Side-chain edits in a nanobody designed against a carrier domain-containing protein

The target, a carrier domain-containing protein, has the sequence MTALDMIREDLRTLLHDKGAQTGEINADTPLLNGPYDIDSLDLATLVVTLEEKTGLTPFANGFVLFHTAGELAALFGG

The starting binder, a nanobody (VHH), has the sequence QVQLVESGGGLVQAGGSLRLSCAASGRTFSIDVVGWFRQAPGKEREIVGAIGLSSGRTYYADSVRGRVTISRDYAQNTVYLQMNSLKPEDTAVYYCAAWEISYDPDSDTIGLQQYWGQGTQVTVSS

The predicted pose of the binder on its target:
Amino acid sequence: MTALDMIREDLRTLLHDKGAQTGEINADTPLLNGPYDIDSLDLATLVVTLEEKTGLTPFANGFVLFHTAGELAALFGG
Amino acid sequence: QVQLVESGGGLVQAGGSLRLSCAASGRTFSIDVVGWFRQAPGKEREIVGAIGLSSGRTYYADSVRGRVTISRDYAQNTVYLQMNSLKPEDTAVYYCAAWEISYDPDSDTIGLQQYWGQGTQVTVSS
Repeated sequence: MTALDMIREDLRTLLHDKGAQTGEINADTPLLNGPYDIDSLDLATLVVTLEEKTGLTPFANGFVLFHTAGELAALFGG
Repeated sequence: QVQLVESGGGLVQAGGSLRLSCAASGRTFSIDVVGWFRQAPGKEREIVGAIGLSSGRTYYADSVRGRVTISRDYAQNTVYLQMNSLKPEDTAVYYCAAWEISYDPDSDTIGLQQYWGQGTQVTVSS
């Protein structure tokens, strides 16, 4: 299972559980200010879940920049 | 930079209650989310729950749902974890964590940084 697959599953679950619109999530899908109602709590929860599943901590040493689901996946090994 | 200090841990009997505090200092206006985590000996750290500071929306892990409440004190830069009906299985070091999450529309990028406290021990005896 790739990091992008993990992101797809977790985001669809988060969106479904809060009654928000779900749909296609690709590497190019923006995580904030994009097509889905993802807030800061959702994003923090996603990051923690990815850290637990992968054992990687890309945010431990300062600000890290990303935009899309694919860019976030790349931080966790793609 | 943000510093987080947990307090309120200790020894409590099963069935009891305990309130943990996460006090934030430094550039606290930039914090968007605070979460509570725990790690029992020999186990991986797990999320207990989290709160979005702007929205007040909360998340709770299934293992604690219905027994814990996360709340915030707007004036004190403090987030609380209220734990009720405690069980020996709740014995762990409890950590708070905070996230700065920014969005820059000019560069269309998200910036994320996390901060962690040092932890506070909770021991639940039977």

The site comprises a helical face spanning S40 to V48, a short strand from V64 to F66, and loops bearing L32, D39, F59 and F63. The binder's CDR1 and CDR2 meet the region around target L41, while CDR3 crosses the helix and runs along the strand. Numbering is sequential along each chain. All structures and binding effects are computed, not measured, and may be mistaken. Each mutant is built on, and compared with, the baseline, the best design up to that point.

The predicted status of R57L/I101W/T109I is greatly diminished affinity. Binder R57 forms salt bridges with target D39 and D42, which neutral leucine cannot keep. W101 retains the contacts with target S40 and L43, and I109 reaches target L65, so the lost charge pairing is a plausible cause.

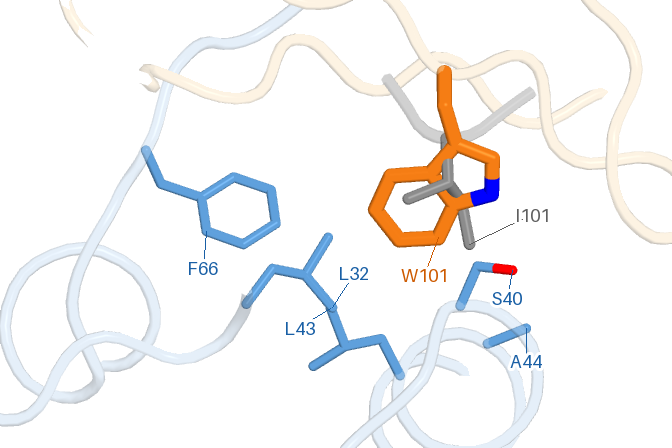
I101W beside target S40, L43 and A44, with the old side chain gray, the new one orange and target residues blue. Throughout, dashed lines are the polar contacts of just the one model drawn; the description keeps to bonds found in a majority of the models.

For I51Q/I110T/L112R, the computed verdict is strongly unfavorable. Binder I110 lies among target L31, L32, L43 and F66, and the smaller, polar threonine loses L31 and L43. R112 gains a salt bridge to target E51 but gives up F66 and the backbone hydrogen bond to V64, probably a poor exchange. Q51, like its predecessor, only grazes target L41.

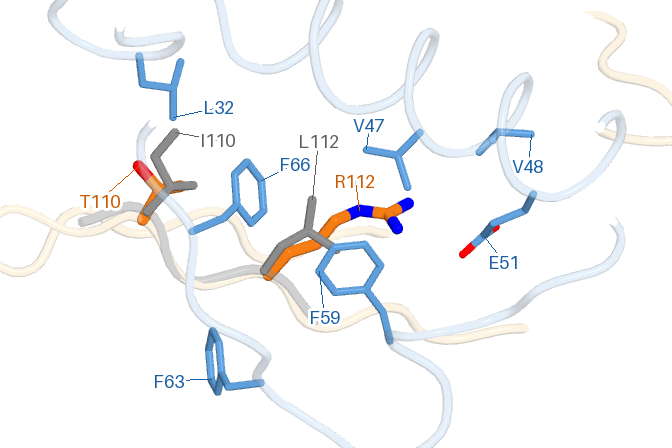
I110T and L112R with target L32, E51, F59 and F66.

In the Y103H/I110W/Q114M mutant, the modelled hold on the target is about unchanged, and the baseline stays. H103 lets go of target L32 and N33, but W110 touches both and keeps the backbone bond to F66, which may compensate. M114 trades a hydrogen bond to target E51 for a backbone bond to F59.

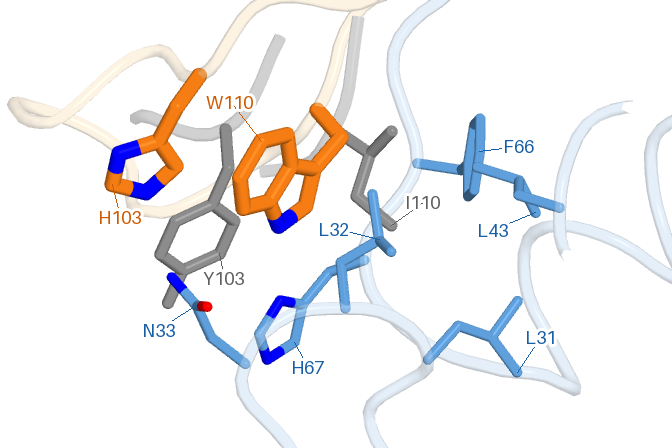
I110W and Y103H with target L32, N33 and F66.

The prediction for G52Y/R57Q/I110L is that binding goes down. Y52 gains a hydrogen bond to target D39, and L110 keeps most of the isoleucine's contacts. Uncharged Q57, however, makes no lasting contact, suggesting that the new bond does not replace the salt bridges.

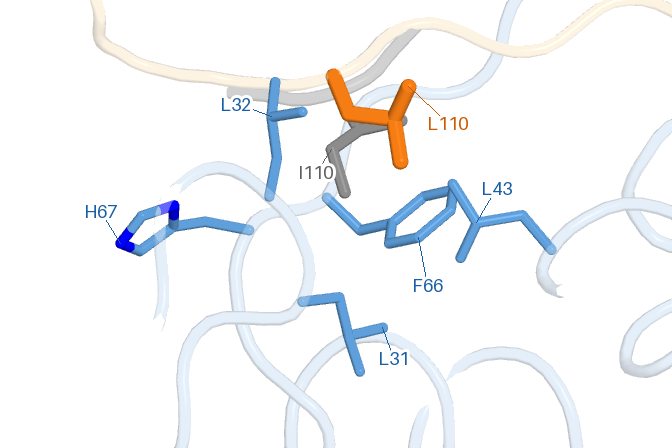
I110L with target L31, L32, L43 and F66.

In a word, R57F/Y103G/D108P is predicted to be worse. F57 merely brushes target D39 and L41, and G103 has no side chain to offer L32 and N33. P108 stays against target H67, so the first two edits are the likelier causes.

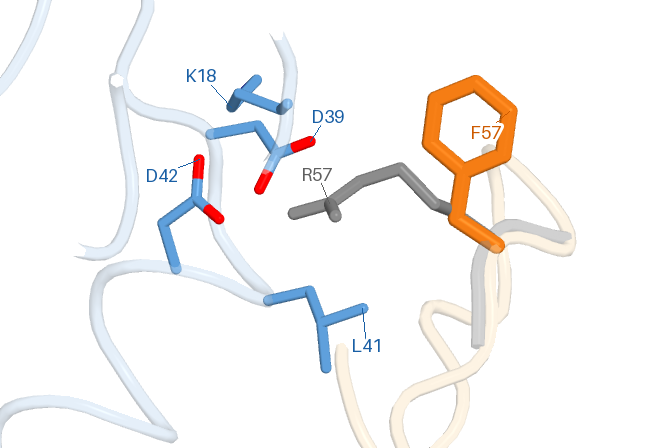
R57F with target K18, D39, L41 and D42.

R57W/W99M/I110Y is expected to weaken binding severely. No reliable bound arrangement emerges, so the new contacts are unknown. The edits remove the arginine, take away the ring covering target A44 and V48, and bring a hydroxyl to a largely nonpolar patch.

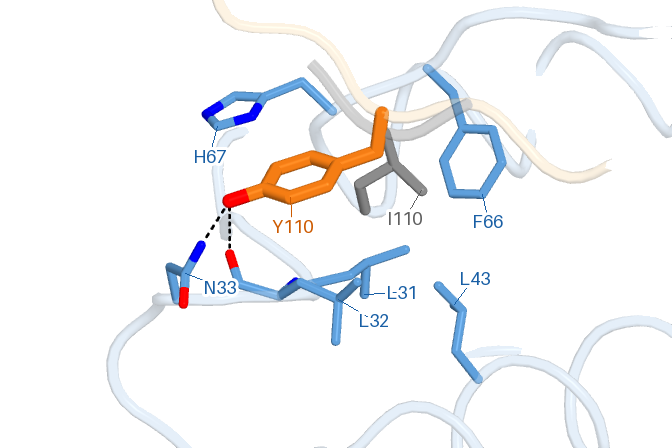
I110Y with target L32, L43 and F66.

With R57Y/L112M/Q114F, predicted affinity falls far below the baseline. M112 keeps the leucine's contacts and adds target L43, A44 and V47, but Y57 loses the salt bridges and F114 loses the hydrogen bond to target E51. Wider nonpolar contact apparently does not offset these polar losses.

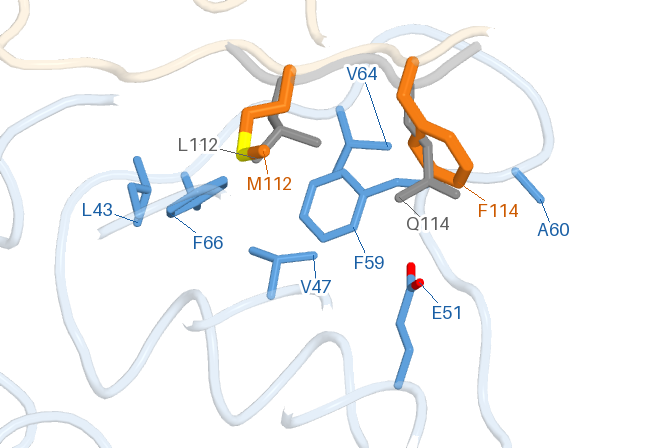
L112M and Q114F with target V47, E51, F59 and F66.

Looking at A50V/R57Y/D108T, the modelled verdict is unfavorable. V50 sits more firmly against target L41, and T108 hydrogen-bonds to target H67. Tyrosine again leaves target D39 and D42 without their positive partner, which probably outweighs both gains.

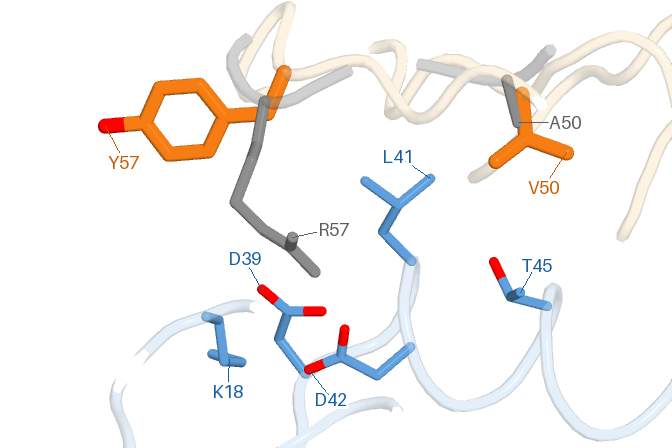
R57Y and A50V with target D39, L41 and D42.

In V33P/G52F/L112D, the binder's predicted hold is much weaker. Its placement is too uncertain for contacts to be read. Aspartate would put a charge against target F59 and F66, while proline replaces a valine that touches target S40, L41 and A44.

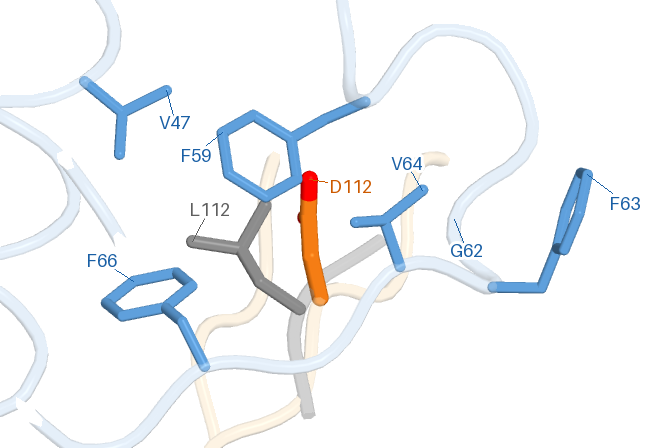
L112D with target F59, V64 and F66.

The computed call for V33P/R57E/L112S is that binding drops sharply, again without a dependable model of the complex. Glutamate would be expected to repel target D39 and D42, and serine offers the target's phenylalanines little nonpolar surface.

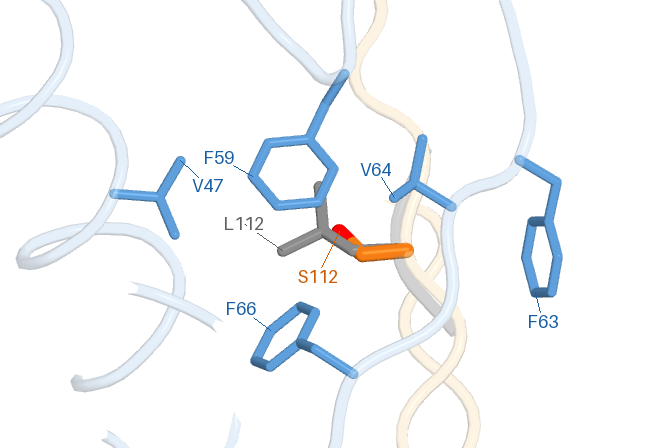
L112S with target F59, V64 and F66.

I51W/G52K/I110F is best summed up as neutral in prediction and is not carried forward. K52 reaches target D39 and L41 and hydrogen-bonds to S40, while W51 remains peripheral. F110, like tryptophan earlier, leaves target L31 and L43, gains N33 and keeps the backbone bond to F66. This position thus seems able to accommodate some aromatic rings.

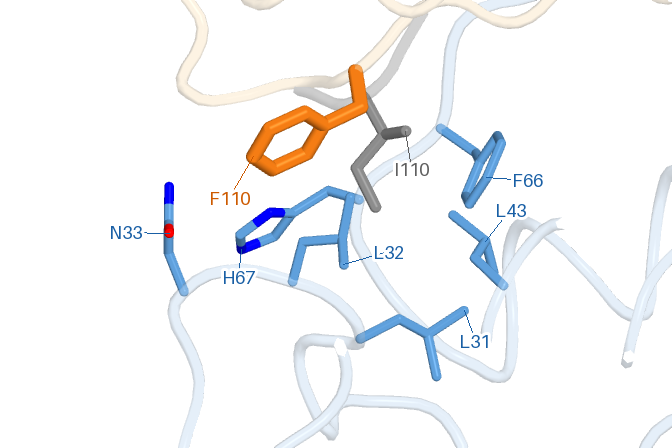
I110F with target L32, N33, L43 and F66.

A50P/T109I/I110M is expected to weaken binding. P50 meets target L41, I109 meets L65, and M110 exchanges L43 for H67. These contacts do not clearly explain the decline, although proline may strain the binder's own strand.

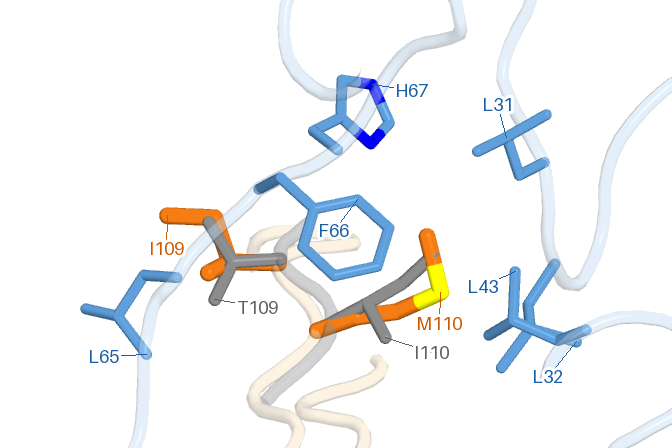
I110M and T109I with target L43, L65, F66 and H67.

The modelled status of E100D/I101H/L112S is diminished affinity. D100 still touches target F63, and H101 adds target A44. S112 preserves the backbone bond to target V64 but loses F66, suggesting that the leucine side chain matters beyond the backbone pairing.

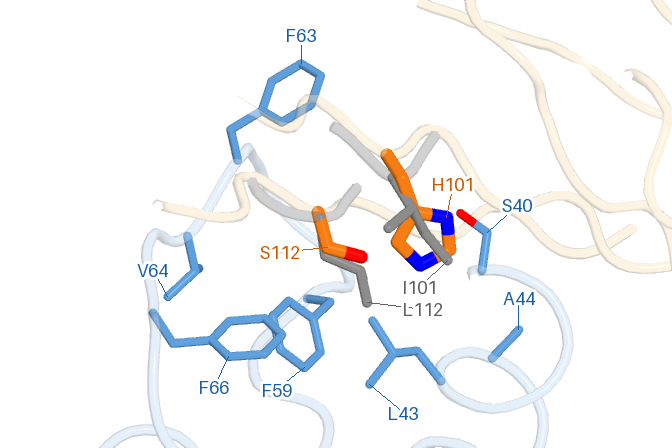
L112S and I101H with target S40, L43, F59 and F66.

For W99Y/E100D/Q114T, the predicted verdict is favorable, and this mutant becomes the baseline. Y99 covers target A44 and V48 as tryptophan did, and D100 stays on F63. T114 gives up target E51 and forms a backbone hydrogen bond with F59. Smaller side chains may let CDR3 settle better, but no single edit can be credited.

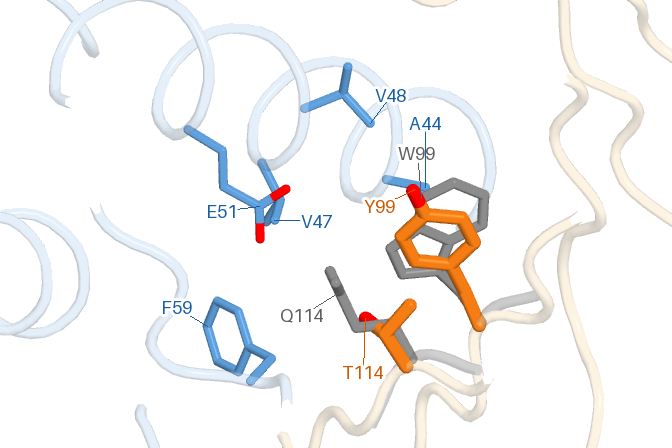
W99Y and Q114T with target A44, V48, E51 and F59.

In the Y99W/I101P/Q113R mutant, the computed hold is far weaker. W99 keeps target A44 and V48, and R113 keeps G62 and F63. P101 draws back from target S40, while binder Y103 loses target L32 and its hydrogen bond to N33. Proline may be distorting the loop.

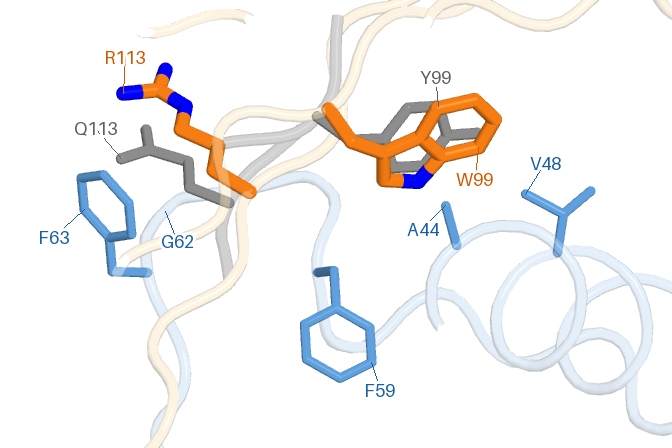
Q113R and Y99W with target A44, V48, G62 and F63.

The prediction for R57S/I110V/Q113P is that binding goes steeply down, with no trustworthy bound structure. Serine cannot form the salt bridges, valine offers target L32 and F66 less surface, and proline could disturb the backbone beside binder L112.

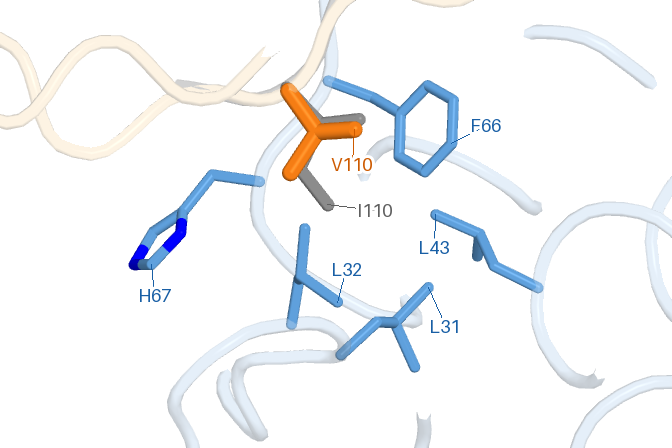
I110V with target L32, L43 and F66.

R57K/Y99I/L112R is predicted to be much worse. The binder again finds no convincing position. Lysine preserves the positive charge, but its adequacy cannot be judged, because the ring at 99 is also gone and arginine replaces the leucine facing target F59 and F66.

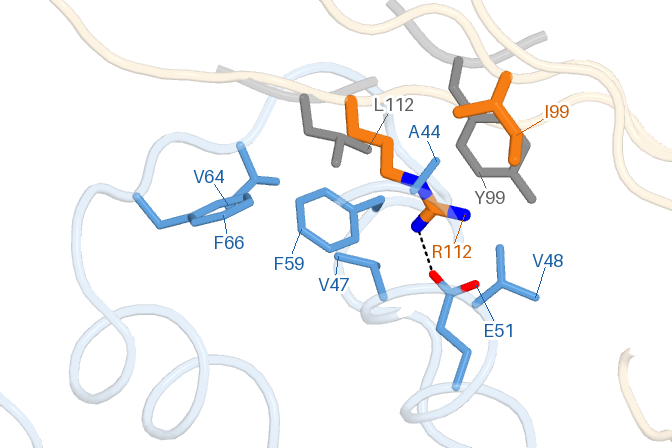
L112R and Y99I with target A44, V48, F59 and F66.

F29S/G52S/D108G is expected to improve binding and becomes the baseline. Binder position 29 has no stable target contact before or after, S52 lightly touches target S40 and L41, and G108 loses a hydrogen bond to target H67. Binder D32 gains one to target S40, but that bond also appears in weaker mutants, so the contacts leave the improvement unexplained.

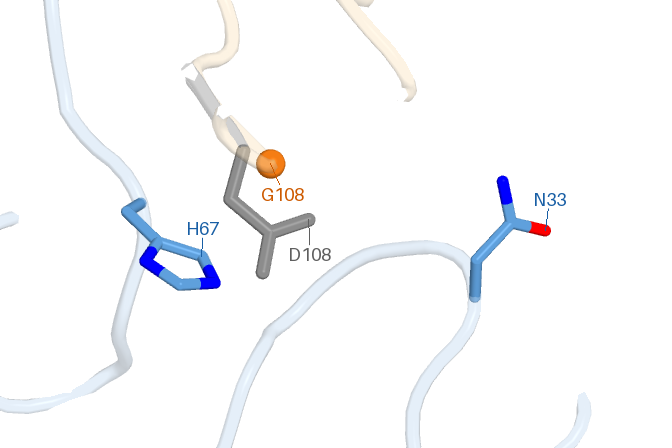
D108G with target N33 and H67.

With D32A/Y59M/P105S, predicted affinity improves over the baseline, and the edits are kept. A32 loses the hydrogen bond to target S40, M59 skims target L41 and T45 as tyrosine did, and S105 stays clear of the target. No new contact accounts for the gain, though removing an acid near the target's acidic patch may help.

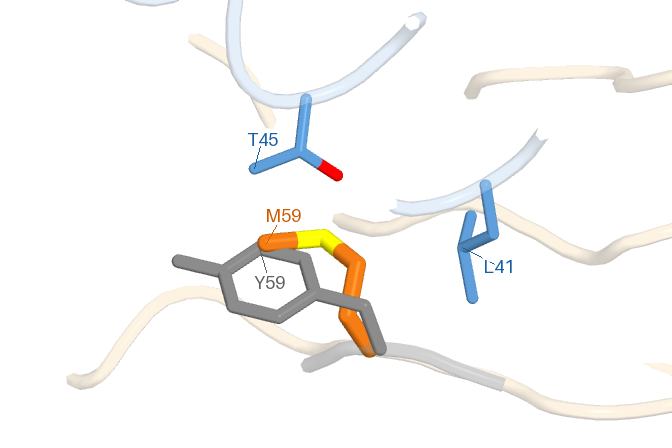
Y59M with target L41 and T45.

The best design is F29S/D32A/G52S/Y59M/W99Y/E100D/P105S/D108G/Q114T. It has a confidently modelled interface and is predicted to bind far better than the start. Its sequence is QVQLVESGGGLVQAGGSLRLSCAASGRTSSIAVVGWFRQAPGKEREIVGAISLSSGRTMYADSVRGRVTISRDYAQNTVYLQMNSLKPEDTAVYYCAAYDISYDSDSGTIGLQTYWGQGTQVTVSS

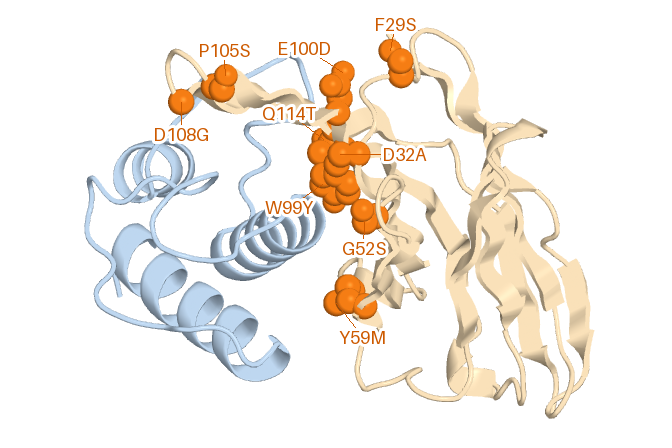
The whole final complex, with the target pale blue, the binder pale orange and side chains that differ from the start as orange spheres.

Against this target, the predictions favor arginine at binder position 57, paired with target D39 and D42, and leucine at 112, against target F59 and F66. Every mutant replacing either fares worse, though always alongside other edits. Position 110 suits a sizable hydrophobic residue near target L32 and F66, with isoleucine retained and phenylalanine or tryptophan apparently tolerated. The backbones of binder residues 110, 112 and 114 hydrogen-bond to target F66, V64 and F59, respectively. Binder V33 and an aromatic ring at 99 cover the helix, with I101 at target S40, Y103 at L32 and N33, and Q113 at G62 and F63.

The predicted gains accompany mostly smaller side chains around this core. The predictions disfavor giving up the salt bridges for extra nonpolar contact, charged or small polar residues at 112, smaller residues at 110, and prolines introduced at the interface.